Q: The target is the phage XkdN-like protein from Bacillota: MSKQNTFGPLELPSGRKIEFRRPLAGDRVNVTQMMDMTPEKLAAAALMIDEYVAIKCITKVDGKPTDGDYKHLAAGWDDEDVTFYKLVFNEMFGVKEETQARAKEAARFLLSGGTSTAGCSSPDIAKSPTANG

The starting minibinder is: SDDEELKRLLRKHKRKKNRLLDLVDYYMRNLSGDDADPEEKEEVAGEIERAKDELYEVEEQIVELIRRMAQ

Here is the predicted structure of the unmutated complex.
Amino acid sequence: MSKQNTFGPLELPSGRKIEFRRPLAGDRVNVTQMMDMTPEKLAAAALMIDEYVAIKCITKVDGKPTDGDYKHLAAGWDDEDVTFYKLVFNEMFGVKEETQARAKEAARFLLSGGTSTAGCSSPDIAKSPTANG
Amino acid sequence: SDDEELKRLLRKHKRKKNRLLDLVDYYMRNLSGDDADPEEKEEVAGEIERAKDELYEVEEQIVELIRRMAQ
């Protein structure tokens, strides 16, 4: 029950130290709603959404609580700080390939109408990955 | 050293990100309307996709380095 929900301090390349929380599903929704999501901007929007979600989850900078204005929190930071933090954040909280593979197998099983294969649980069926990435 | 390699990769990432953002900005300013040249629209969309792939490749390199440095 008591999952760790506060992390850090994490030292960024500039020497800045941050603390951050676990993301919630509502964070991505809130960030997405504040952005211009025209079809023409979708590629850039995807990059910026991940950055803003990670920044939104910052709770302290150099020991001082943030004020909640995440769009401006890192505006003056070196790009390297933002990129480094985003990649650490995504490594900690991103969906793992292992979990994605399991979800794909479960979906294939359900769509095929299978109901009785759980008992024979083949642990390794890496013969035919057909997903395009 | 690992610190020097990290800084190098972060600078490379910045260049690739800026390239991608420049391509998207060009696409939006010049190619998003219904009267845009369809051949140029397809060509630039392809450049955007390649720029994304290059950026993600650098990101994978940075993550691998971070994992190694954490050991």

A: Every structure and binding outcome here comes from computation, not experiment.

Q: The first candidate changes binder leucine 10 to methionine, valine 24 to isoleucine, tyrosine 27 to glycine and methionine 28 to alanine. Leu10 touches target Glu80, Thr83 and Phe84, Val24 meets Ala43, Met28 meets Glu40, and Tyr27 has no lasting partner. Does the hold change?

A: Yes, it is predicted to lose hold. Those contacts persist, so they don't explain it; glycine may destabilize the helix.

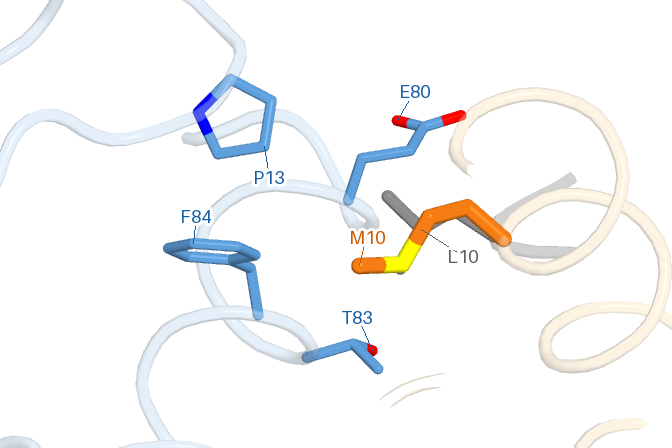
Leucine 10 to methionine near target Glu80, Thr83 and Phe84, with the old side chain gray, the new orange and the target blue. Dashes in these pictures mark polar contacts in a single prediction; some don't hold up in repeat predictions, and the text doesn't count them.

Q: Binder Leu20 and Leu21 rest against target Leu47 and Ala44. Does leucine 20 to methionine with leucine 21 to aspartate enhance affinity?

A: No, predicted affinity is greatly diminished, with no reliable binding arrangement. Burying aspartate's charge in a nonpolar patch is probably costly.

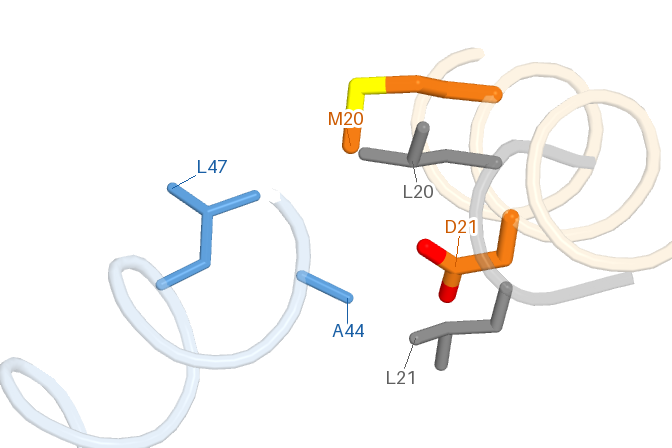
Leucine 20 to methionine and leucine 21 to aspartate, with target Ala44 and Leu47.

Q: Would tyrosine 27 to arginine with isoleucine 66 to lysine bind less well? Binder Ile66 lies against target Phe84 and Val88.

A: Yes, far less well in the prediction, which cannot place the binder dependably. Lysine likely suits those greasy neighbours poorly.

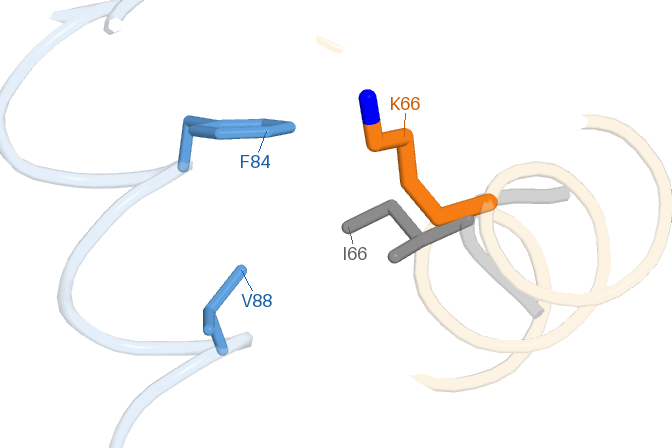
Isoleucine 66 to lysine, overlaid on the earlier pose, with target Phe84 and Val88.

Q: Binder Leu6 and Ile62 touch target Phe84 and Leu87. Do leucine 6 to glutamate and isoleucine 62 to leucine alter the hold?

A: Yes, the modelled hold is much weaker. Both contacts remain and binder Leu10 gains target Pro13, but binder Leu20 loses target Leu47. Glutamate may be a poor cover for Phe84's ring.

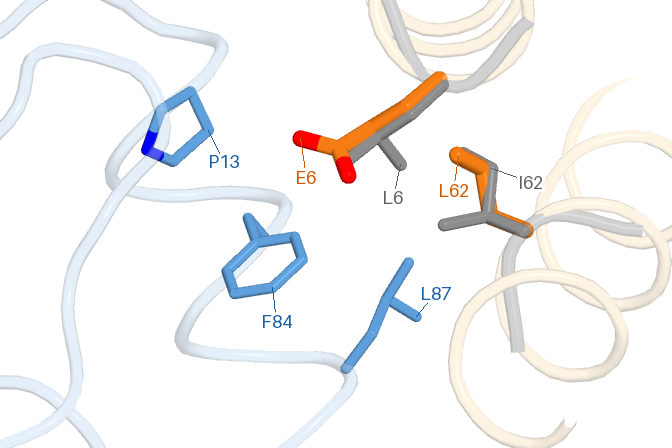
Leucine 6 to glutamate and isoleucine 62 to leucine, with target Phe84 and Leu87.

Q: Next come leucine 6 to tryptophan, leucine 20 to methionine, methionine 28 to tyrosine and leucine 55 to tyrosine. Binder Leu55 only grazes target Leu47. Is affinity enhanced?

A: No, computed affinity falls sharply, and no convincing complex emerges. Three new aromatic side chains may crowd the interface.

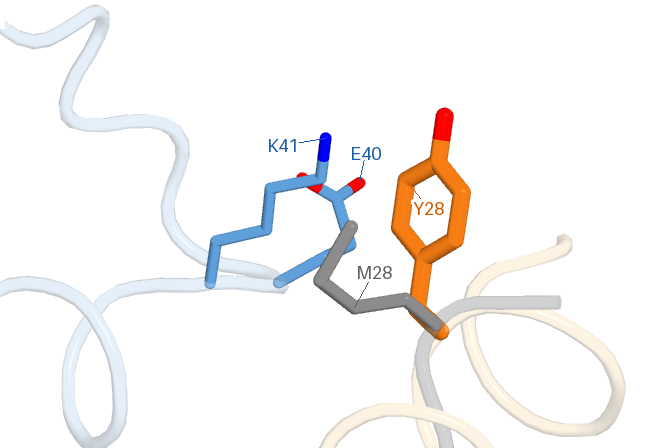
Methionine 28 to tyrosine, with target Glu40 and Lys41.

Q: Binder Lys14 touches target Asp79, while Lys52 has no regular partner. Would lysine 14 to histidine with lysine 52 to leucine bind less well?

A: No, it is predicted to bind better and becomes the baseline. His14 hydrogen-bonds to Asp79, and Leu52 meets target Ala103 and Lys104. Binder Tyr27, Ala45 and Tyr56 also reach target Leu110, Leu111 and Gln100, respectively. Engaging this additional target helix probably helps.

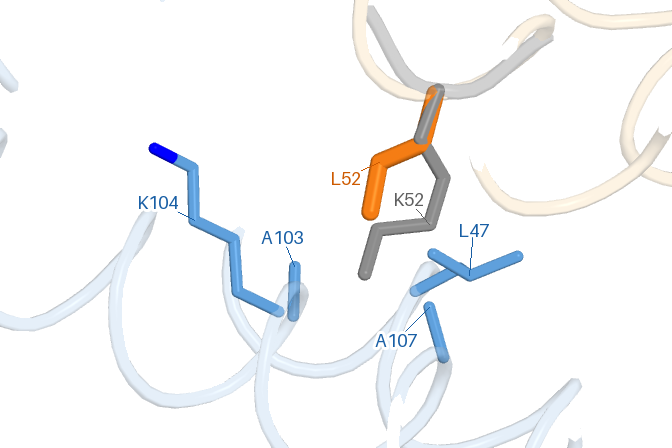
Lysine 52 to leucine, the old binder overlaid on the new pose, with target Ala103 and Lys104.

Q: Do leucine 20 to phenylalanine and valine 44 to threonine change the hold? Binder Leu20 touches target Leu47; Val44 makes no consistent contact.

A: Not really; the prediction is about the same, so the baseline stays. Phe20 keeps Leu47, apparently an even trade, and binder Glu60 gains a salt bridge to target Lys96.

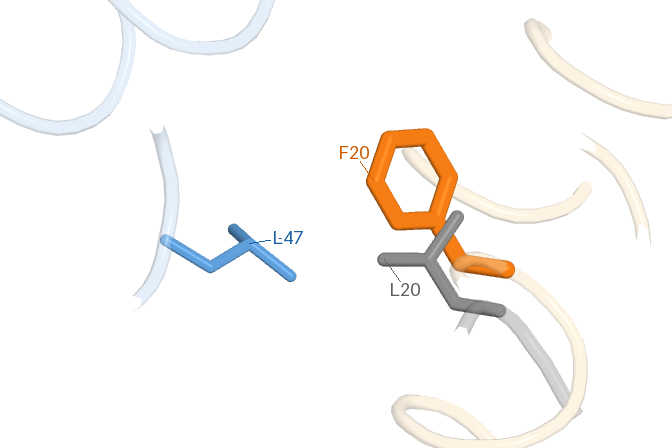
Leucine 20 to phenylalanine, with target Leu47.

Q: Binder Val63 touches target Leu87 and Glu91, and Arg67 forms a salt bridge with Glu91. Does valine 63 to lysine with arginine 67 to methionine enhance affinity?

A: No, expected affinity is much diminished. The bridge disappears and Lys63 approaches target Lys96, so lost attraction and added repulsion may both contribute.

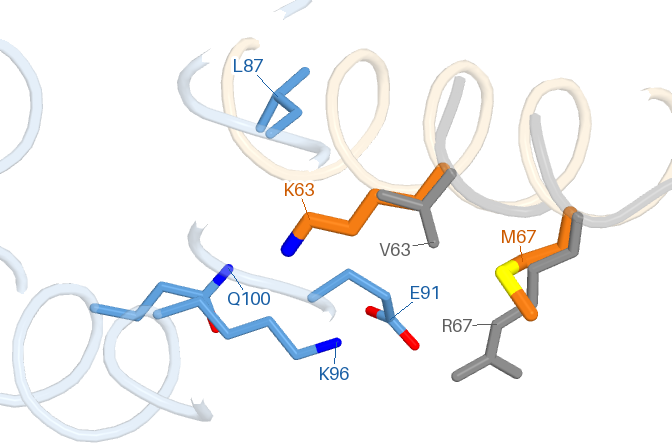
Valine 63 to lysine and arginine 67 to methionine, with target Glu91 and Lys96.

Q: Take lysine 7 to leucine, tyrosine 27 to histidine, glutamate 49 to valine and leucine 52 to methionine. The old residues respectively brush target Glu80 and touch Leu110, Leu111, and Ala103 with Lys104. Would this bind less well?

A: Yes, less well, as modelled. Leu7 skims target Pro13, Val49 shifts to Ala107, His27 nearly loses Leu110 and Met52 keeps only Ala103. Thinner packing is a plausible cause.

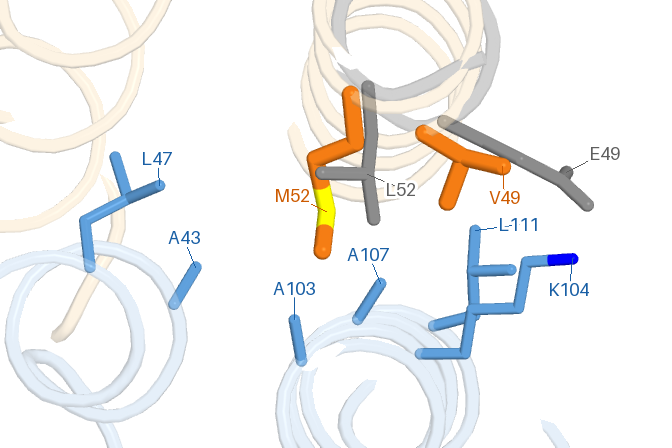
Leucine 52 to methionine and glutamate 49 to valine, with target Ala103, Lys104 and Ala107.

Q: Binder Ala45 touches target Leu111, while Glu59 pairs with Lys86 and touches Leu87. Do alanine 45 to valine and glutamate 59 to lysine affect the hold?

A: Yes, the predicted hold drops steeply, leaving no trustworthy pose. The reversed charge probably repels Lys86.

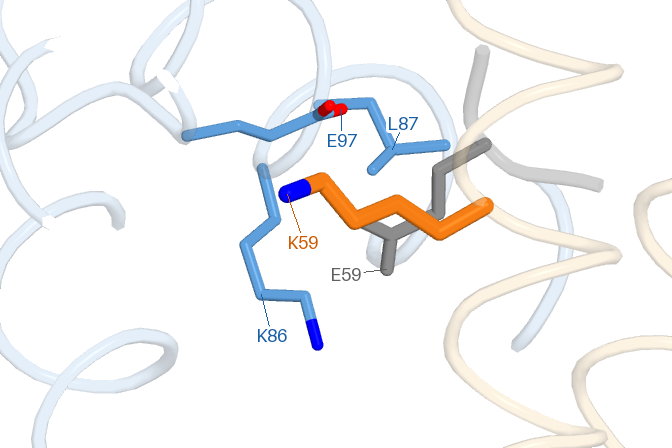
Glutamate 59 to lysine, with target Lys86 and Leu87.

Q: What about leucine 10 to lysine, arginine 11 to tyrosine, histidine 13 to glutamine and tyrosine 56 to serine? Binder Leu10 covers target Glu80, Thr83 and Phe84, Arg11 brushes Glu80, His13 touches Thr83, and Tyr56 meets Gln100 and Ala103. Is affinity enhanced?

A: No, it is predicted to be far lower, with the binder's placement uncertain. Losing the packing of Leu10 and Tyr56 could explain it.

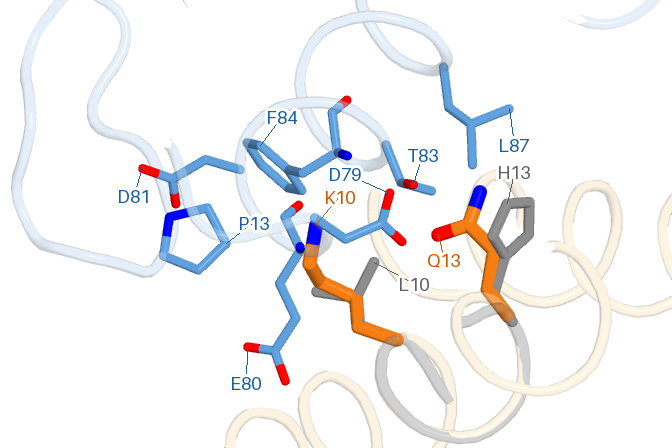
Leucine 10 to lysine and histidine 13 to glutamine, overlaid on the earlier pose, with target Thr83 and Phe84.

Q: Would arginine 11 to lysine with glutamate 59 to lysine, at those contacts with target Glu80 and Lys86, bind less well?

A: Yes, far less well by prediction, again without a credible pose. The first substitution is conservative, which strengthens suspicion of the charge reversal.

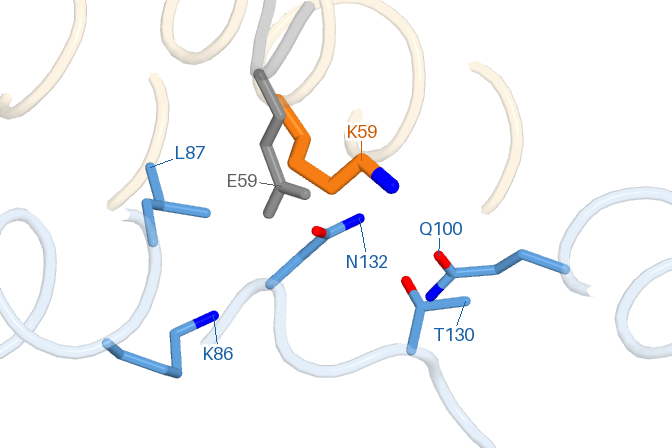
Glutamate 59 to lysine, with target Lys86, Leu87 and Gln100.

Q: Binder Leu52 sits against target Ala103 and Lys104; Glu60 grazes Lys96 and Gln100. Do leucine 52 to histidine and glutamate 60 to glutamine change the hold?

A: Yes, the computed hold is far weaker. The binder shifts, neither new residue keeps a partner, and binder Tyr27 and Tyr56 lose target Leu110 and Ala103. Histidine may be too polar here.

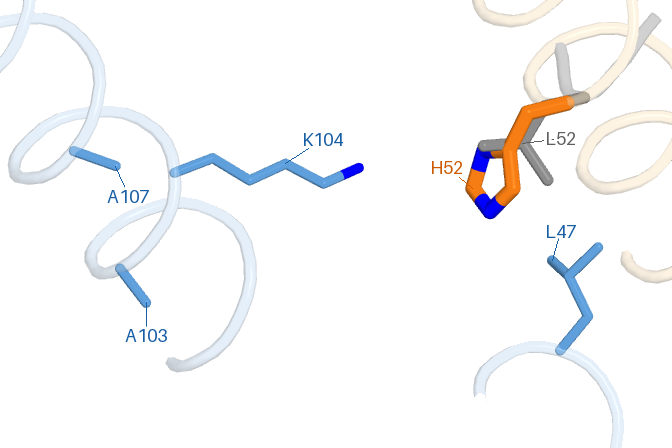
Leucine 52 to histidine, with target Ala103 and Lys104.

Q: Binder Leu20 touches target Leu47, which Leu21 now only skims. Does leucine 20 to phenylalanine with leucine 21 to phenylalanine enhance affinity?

A: Yes, predicted affinity is enhanced, making this the baseline. Phe20 covers target Ala43, Ala44 and Leu47; Phe21 covers Ala44, Leu47 and Met48. Since Phe20 brought no gain in the earlier candidate, Phe21 or the pairing probably matters, filling out this nonpolar patch.

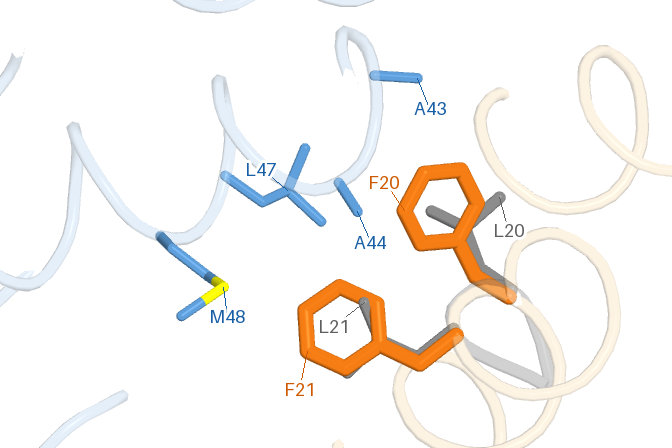
Leucines 20 and 21 to phenylalanine, with target Ala43, Ala44, Leu47 and Met48.

Q: Consider histidine 14 to lysine, glutamate 42 to arginine, glutamate 49 to leucine and tyrosine 56 to phenylalanine. Binder His14 hydrogen-bonds to target Asp79, Glu42 brushes Leu111, Glu49 pairs with Arg108 and touches Leu111, and Tyr56 meets Gln100, Ala103 and Lys104. Would this bind less well?

A: No, it is expected to bind better and becomes the baseline. Leu49 lies along target Lys104, Ala107 and Arg108, and Phe56 spans Leu47, Gln100 and Lys104. Nonpolar packing may outweigh the lost polar bonds, which include binder Lys17's bridge to target Glu51, but no substitution is isolated.

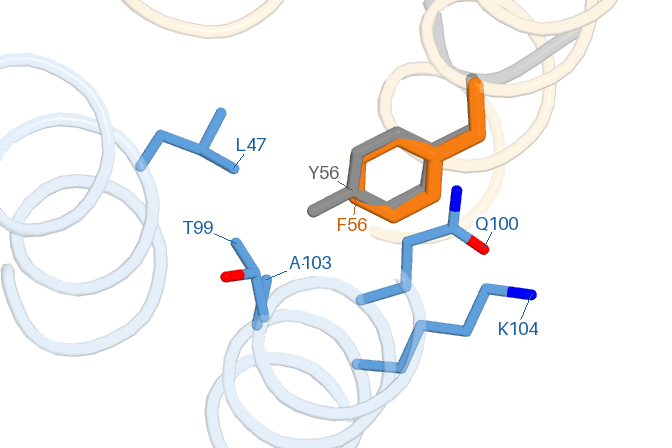
Tyrosine 56 to phenylalanine, with target Leu47, Gln100 and Lys104.

Q: Binder Lys41 hydrogen-bonds to target Gly113's backbone, and Leu52 still meets Ala103 and Lys104. Do lysine 41 to glutamine and leucine 52 to glutamate alter the hold?

A: Yes, it is predicted to lose much of its hold. The hydrogen bond goes, and Glu52 touches only Ala103. Position 52 seems to prefer leucine even to an acid near Lys104.

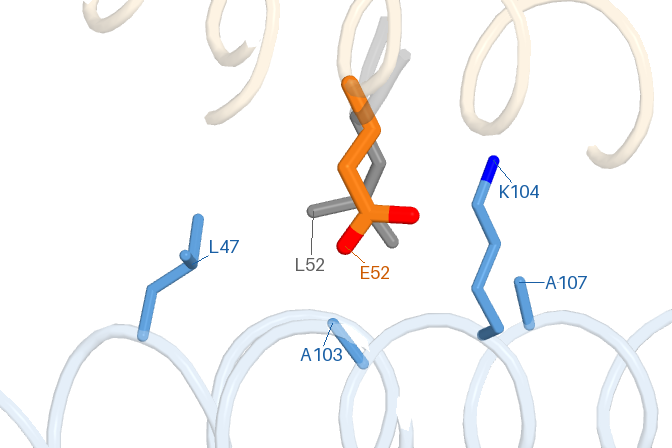
Leucine 52 to glutamate, with target Ala103 and Lys104.

Q: Binder Ala45 touches target Leu110 and Leu111; Ile48 grazes Ala107 and Leu110. Does alanine 45 to lysine with isoleucine 48 to leucine enhance affinity?

A: No, modelled affinity is diminished. Lys45 adds a hydrogen bond to Leu110's backbone, but binder Phe21 trades target Met48 for Leu47, and binder Tyr27 and Ser32 lose target Glu40. The longer side chain may nudge the binder aside.

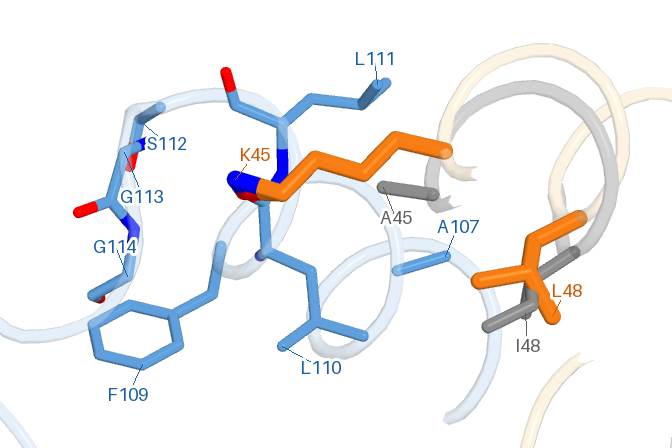
Alanine 45 to lysine and isoleucine 48 to leucine, with target Ala107, Leu110 and Leu111.

Q: Which design is best overall?

A: The one carrying Phe20, Phe21, Arg42, Leu49, Leu52 and Phe56, predicted to bind far better than the start: SDDEELKRLLRKHKRKKNRFFDLVDYYMRNLSGDDADPEEKREVAGEILRALDELFEVEEQIVELIRRMAQ

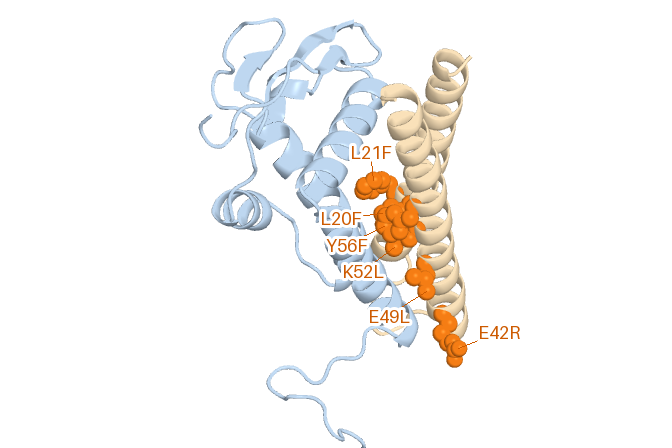
The final complex, target pale blue and binder pale orange, with side chains that differ from the start as orange spheres.

Q: What does this target want from a binder?

A: The predictions favor nonpolar side chains on three patches. Binder Leu6, Leu10, Ile62 and Ile66 cover target Phe84, Leu87 and Val88. Binder Phe20 and Phe21 cover target Ala43, Ala44, Leu47 and Met48. Binder Leu49, Leu52 and Phe56, with a small Ala45, follow the target helix from Gln100 to Leu111.

Around these, they favor complementary charges: binder Lys17 with target Asp79, Asp53 with Lys104, Glu59 with Lys86, Glu60 with Lys96, and Arg67 with Glu91. They disfavor charges at binder positions 6, 10, 21, 52 and 66, and lysine at 45, 59 or 63, though these preferences are inferred from substitutions made in combination.